# Side-chain changes in a minibinder against a DUF4440 domain-containing protein

The binder covered a surface made mostly of β-strands, with adjoining loops, on a DUF4440 domain-containing protein from Pseudomonadota. All structures and binding outcomes described here were computed, not measured.

Target sequence: MNGIETIARYEAALRDAMLANDVVTLSELIDDDLVFTAPDGQVLSKDDDLDAHRARLLRLHRLDIIETRSRRVGEMVVTVTKAELSGHFGSTPIDGQFAYTRLWRASGARWRVIAGHASRIG

Starting binder sequence: SIDYEALSDEETRALVVRLARQYERTVRASIRLVAEAVIRHPGRSEGEQRELRRALTAASGPKFDRIARMYEAARTMSAAELRREFLLR

This is the structural model for those sequences.
Amino acid sequence: MNGIETIARYEAALRDAMLANDVVTLSELIDDDLVFTAPDGQVLSKDDDLDAHRARLLRLHRLDIIETRSRRVGEMVVTVTKAELSGHFGSTPIDGQFAYTRLWRASGARWRVIAGHASRIG
Amino acid sequence: SIDYEALSDEETRALVVRLARQYERTVRASIRLVAEAVIRHPGRSEGEQRELRRALTAASGPKFDRIARMYEAARTMSAAELRREFLLR
């Protein structure tokens, strides 16, 4: 199974875990040194991201992957996943298309996200 | 909290341009942040770091496409269309 097909499954697993607020699975997919920029520009660590899911501050009813583009660079893969989102962050509704740019790093037999950014595209 | 339908046509266009600029700044800052994550991983060759930075920039195409659409829309759409497309969603 090549790296591109493998990373598509990792993106899908991340999507499922985000939709379910599955903190255990998220913790396995995210590198301890994560740096993630939210759509509003806030910079989040791994603990910040997990806390938002754990507290159910981020509550998604829909996260439908439209497409994932990826490119392998050494032991890393850059992805952009376009998705339709609906739900809430706290009291703020989320509705629209978003692009998640992620940097995945190989870690033994697994891949983990080490950095990324989400932004609205529609 | 903003009543977008109370804005004049000129205020509506200016708001969409301002939002496009804010969005562009956020996207560009995030590209820098992801590129800096590469720097945090010593032992990588300069070539690998440059290639990754280029790949990250290219991957941001859909985000830059939206920025371009917002600027063009501010020039060409009616204020009602702008409110529906960018402000009331």

The 89-residue minibinder met this surface mainly through two helices. Each design was compared with the parent sequence, meaning the best design up to that point. Residues belong to the binder unless identified as the target's.

## V34Q+R66D

Predicted binding deteriorated sharply versus the parent sequence. V34 in helix 1 had rested against target L103, A115 and G116, and R66 in helix 2 against target R120 and I121. The variant could not be placed reliably. Burying a polar amide may have been costly, but neither change was tested alone.

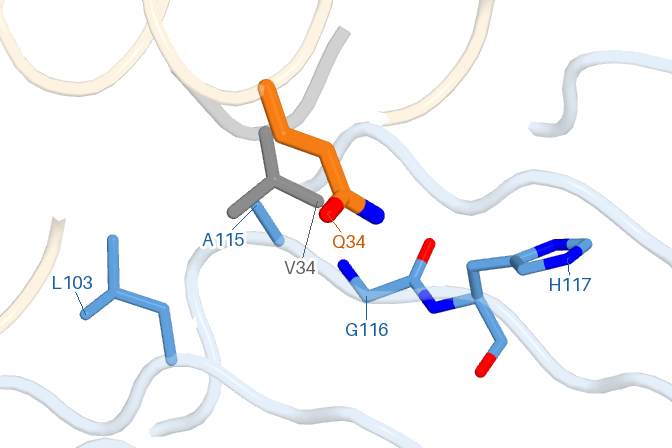
V34Q overlaid on the parent pose, with the old side chain gray, the new one orange, and target L103, A115, G116 and H117 blue. In every panel, a dashed line is a polar contact in that particular model; the description keeps to bonds found in a majority of the models.

## E51Q

The modelled consequence for complex formation was a loss. E51 in helix 2 had contacted target V73, and the variant had no dependable pose. Glutamine keeps the size but removes the charge, suggesting that an acid was useful near target R71.

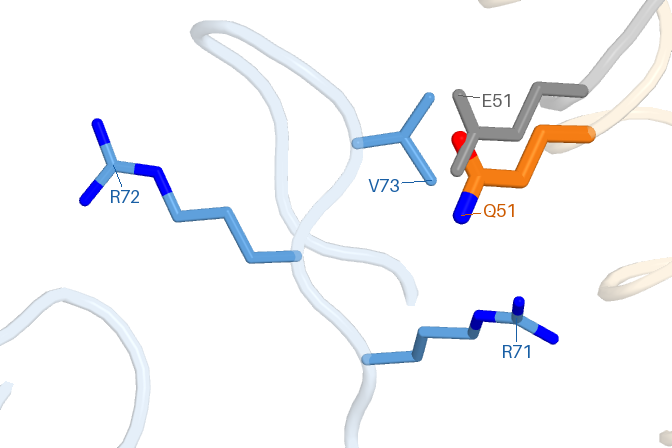
E51Q beside target R71, R72 and V73.

## Y23W+R89F

This pair had essentially no predicted effect and was not retained. In helix 1, Y23 had contacted target S119 and hydrogen-bonded to the backbone of target R120, whereas W23 simply leaned against that arginine. Loop residue 89 exchanged a like-charge approach to target R120 for contact with target P93. Gains and losses may have cancelled.

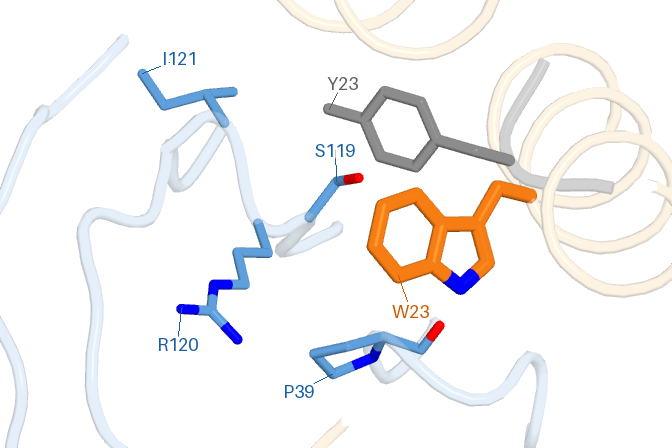
Y23W with target P39, S119, R120 and I121.

## R89V

The R89V variant was predicted to bind the target worse. Valine removed the positive charge near target R120, yet no reliable pose emerged. The contacts did not explain the decline.

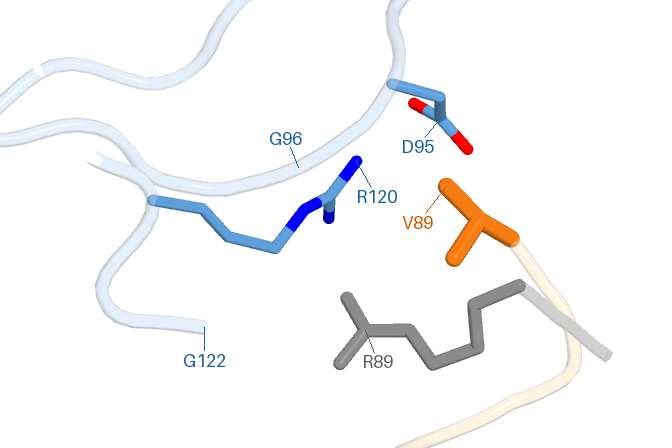
R89V overlaid on the parent pose near target D95, G96, R120 and G122.

## A55E

Computed binding fell below that of the parent sequence. A55 in helix 2 had grazed target R71, V73 and V78, and the variant's placement was uncertain. A larger, charged side chain probably fitted poorly beside the valines.

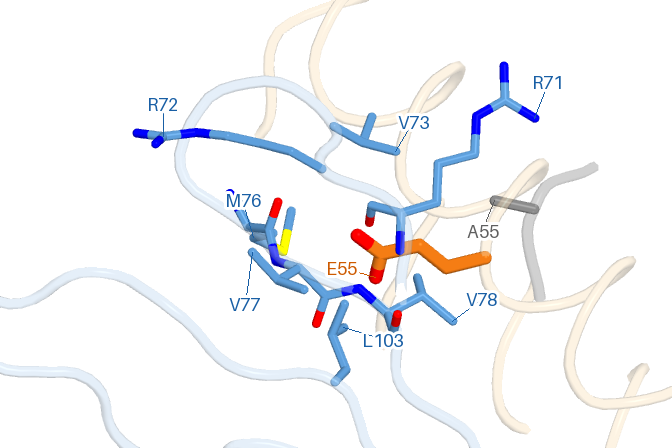
A55E overlaid on the parent pose near target R71, V73 and V78.

## E51W

This change brought a large loss in predicted complex formation. E51 had lain against target V73, while the tryptophan variant found no convincing pose. Added bulk may have compounded the loss of charge.

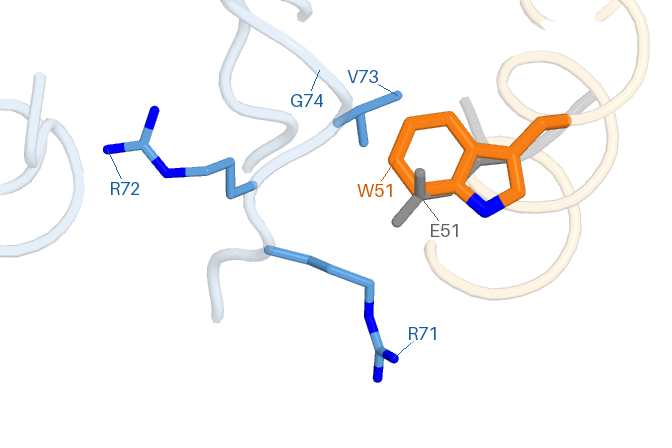
E51W beside target R71, R72, V73 and G74.

## A29R+R66Y

The pair was strongly favorable in the predictions and was carried forward. A29 in helix 1 had lacked a steady contact, whereas R29 hydrogen-bonded to the backbone of target G41. Y66 kept the contacts with target R120 and I121 and added target G122, plausibly through its broad ring. Elsewhere, S30 and R89 gained hydrogen bonds to target T37 and the target G122 backbone, respectively, while Y23 lost its contacts. Neither change could be credited alone.

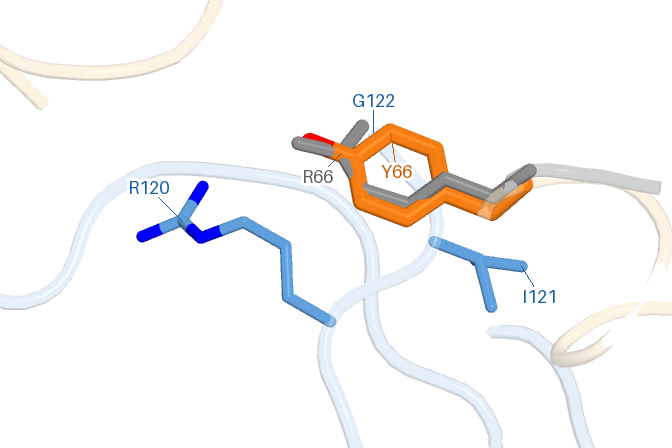
R66Y with target R120, I121 and G122.

## R44F

The R44F variant was predicted to bind far better and became the parent sequence. Loop residue R44 had formed a salt bridge with target E75 and touched target M76. F44 kept only the methionine contact, and S30 lost its hydrogen bond to target T37. A nonpolar partner for the methionine apparently mattered more than the charge pair.

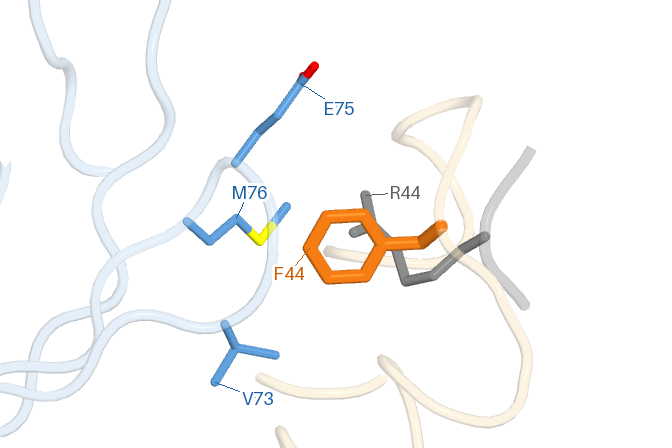
R44F with target V73, E75 and M76.

## E48K

Modelled binding deteriorated greatly. E48 in helix 2 had only brushed target V73 and G74, and the variant could not be positioned with confidence. Those light contacts did not explain the loss, although charge reversal near the target's arginines may have contributed.

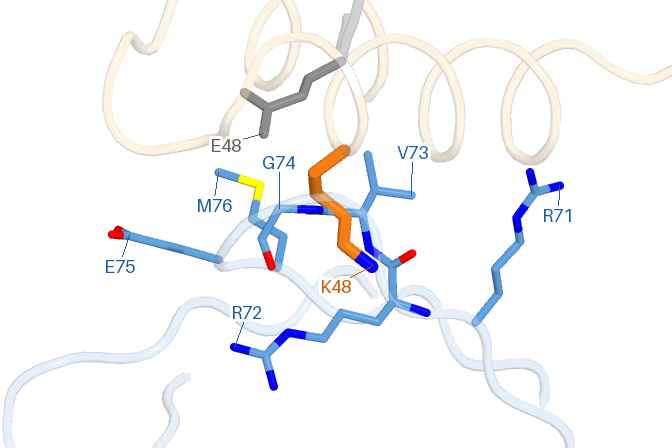
E48K overlaid on the parent pose beside target R71 through M76.

## L33A+R40M

The computed consequence of these helix 1 changes was a large loss in complex formation. L33 had rested on target V43, whereas A33 scarcely reached target T37. M40 gave up the arginine's faint contacts with target D33 and V35. R29 also lost its hydrogen bond, and H41 its packing. Shortening the leucine was a plausible cause, but was not tested separately.

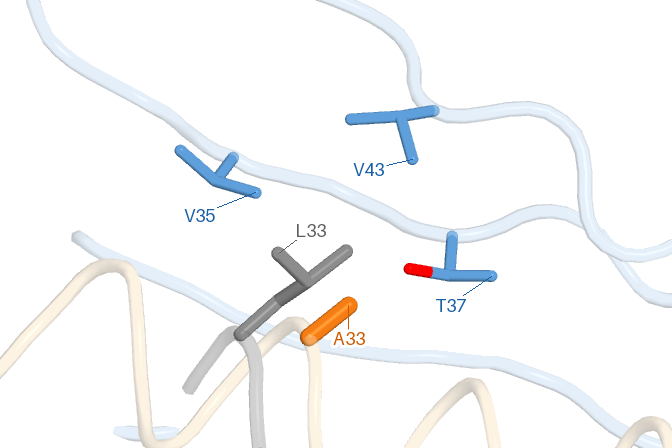
L33A with target V35, T37 and V43.

## H41S

This change was unfavorable for predicted binding. Loop residue H41 had lain against target M76 and R105 and hydrogen-bonded to the latter, which S41 hardly reached. Serine seemed too short to replace the ring, and renewed Y23 contacts did not compensate.

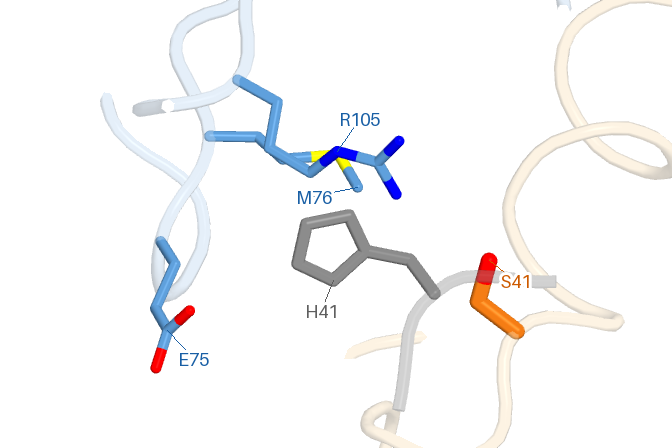
H41S with target E75, M76 and R105.

## E51D

The E51D variant bound worse in the model. In this parent sequence, E51 formed a salt bridge with target R71 and contacted target V73. D51 lost the bridge and only grazed the valine. Together with E51Q, this suggested that both reach and charge mattered.

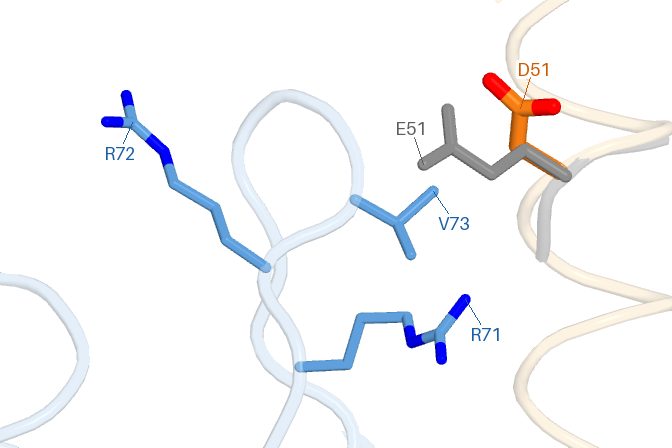
E51D beside target R71, R72 and V73.

## K63N

Predicted binding weakened versus the parent sequence. K63 in helix 2 had stretched across target A99, H117 and S119, hydrogen-bonding to target T101 and the target H117 backbone. N63 made only glancing contacts, probably for lack of length. A new hydrogen bond from S60 to target H117 did not make up the difference.

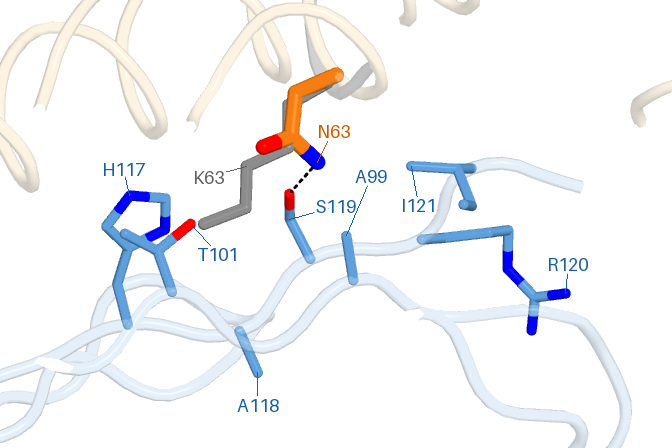
K63N with target A99, T101, H117 and S119.

## V34M

The result was a gain in modelled complex formation, and the change was kept. V34 had touched target L103 and A115, and M34 also reached target T101, R102 and G116. The longer, flexible side chain appeared to fill this site more completely. The gain came despite loss of the R29 hydrogen bond and of H41 packing against target M76.

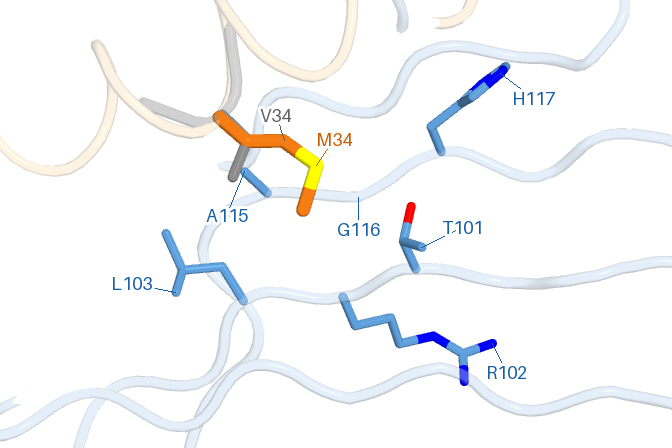
V34M with target T101, R102, L103, A115 and G116.

## R40E+R89T

The pair had no appreciable effect on computed binding and was not kept. E40 lost the faint contacts with target D33 and V35. T89 removed the like charge near target R120 and lightly touched that residue and target P93. Both positions seemed peripheral, although opposing effects could not be excluded.

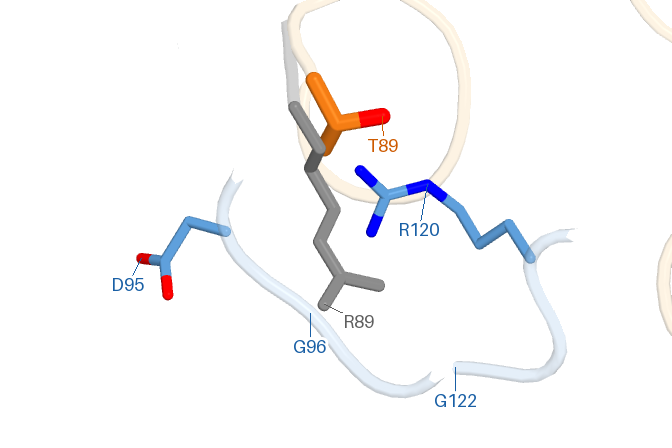
R89T near target D95, G96, R120 and G122.

## R40L

The R40L variant was predicted to bind about as well, and R40 stayed. Arginine had skimmed target D33 and V35, while leucine found no steady partner, suggesting that this position contributed little. L52 and K63 lost some packing without evident cost.

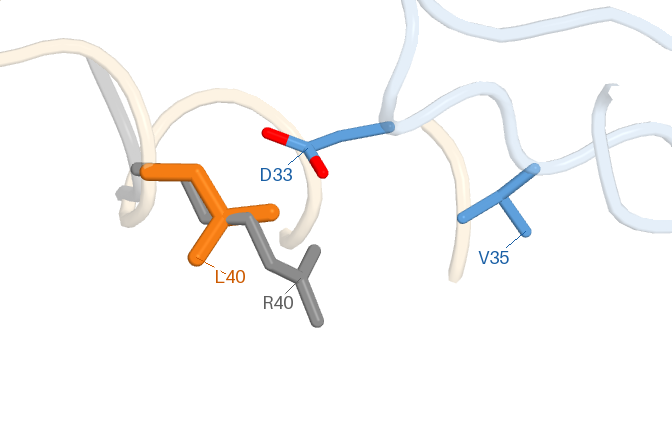
R40L near target D33 and V35.

## F44V

Modelled binding held steady, leaving the parent sequence unchanged. F44 now contacted target V73 and M76. V44 kept only the methionine, which L52 also came to touch. An aromatic ring therefore seemed unnecessary.

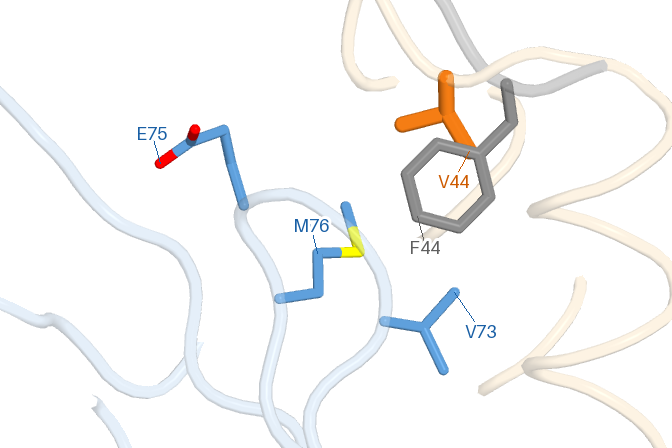
F44V with target V73, E75 and M76.

## F44I

This change made no real difference to predicted complex formation and was not adopted. I44 likewise lost target V73 but kept target M76, while E48 met the valine and the P42 backbone hydrogen-bonded to target R105. The result supported a general preference for nonpolar side chains here.

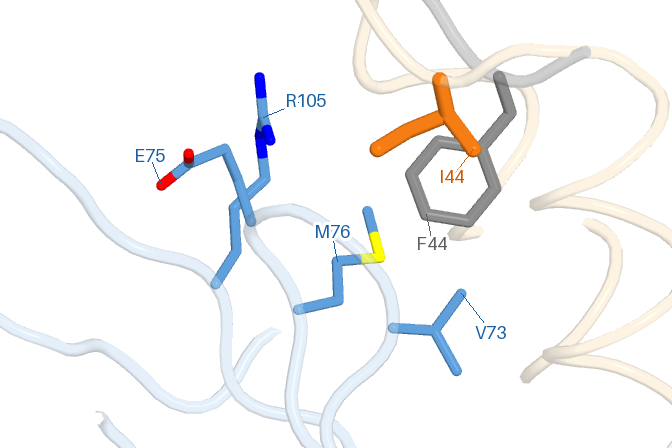
F44I with target V73, E75, M76 and R105.

## M34W

This change was strongly unfavorable in the predictions. W34 kept target T101, A115 and G116 but traded target R102 and L103 for target H117. In helix 2, A55 lost contact with target R71 and V78, and A59 with target V80. The rigid ring may have shifted the binder, outweighing hydrogen bonds gained by R29 and K63.

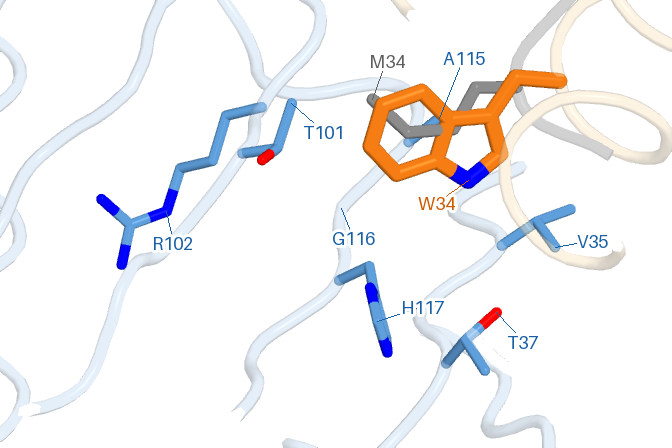
M34W with target T101, R102, A115, G116 and H117.

## A29R+V34M+R44F+R66Y

The best design combined these four changes. It was predicted to bind far better than the starting sequence, and its interface was modelled with confidence.

Final binder sequence: SIDYEALSDEETRALVVRLARQYERTVRRSIRLMAEAVIRHPGFSEGEQRELRRALTAASGPKFDYIARMYEAARTMSAAELRREFLLR

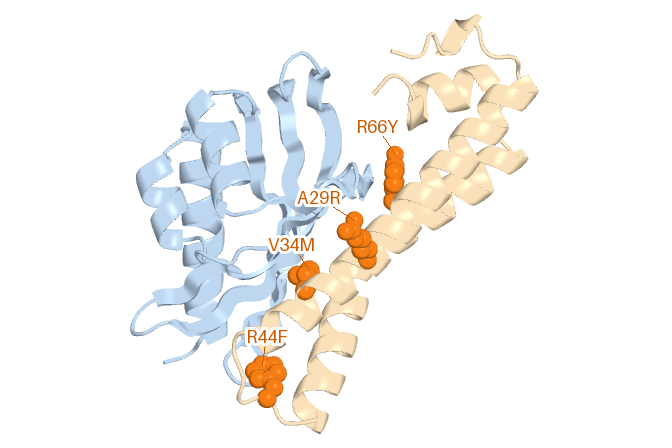
The final complex, with the target pale blue, the binder pale orange and the changed side chains as orange spheres.

## What the target wanted from a binder

The predictions favored nonpolar side chains of suitable size: methionine at 34 against target L103 and A115, phenylalanine, valine or isoleucine at 44 against target M76, and probably leucine at 33 against target V35 and V43. Y66 and R29 were favored as a pair, although only Y66 kept steady contacts in the final model.

Among polar residues, the predictions favored enough reach to meet a partner: H41 for target R105, E51 for target R71, and K63 for target T101 and H117. Position 40 was tolerant, and position 89 gave mixed results. The changes to avoid were shortening H41, E51 or K63, removing the charge at 51, and introducing lysine at 48, glutamate at 55 or a ring as bulky as tryptophan at 34.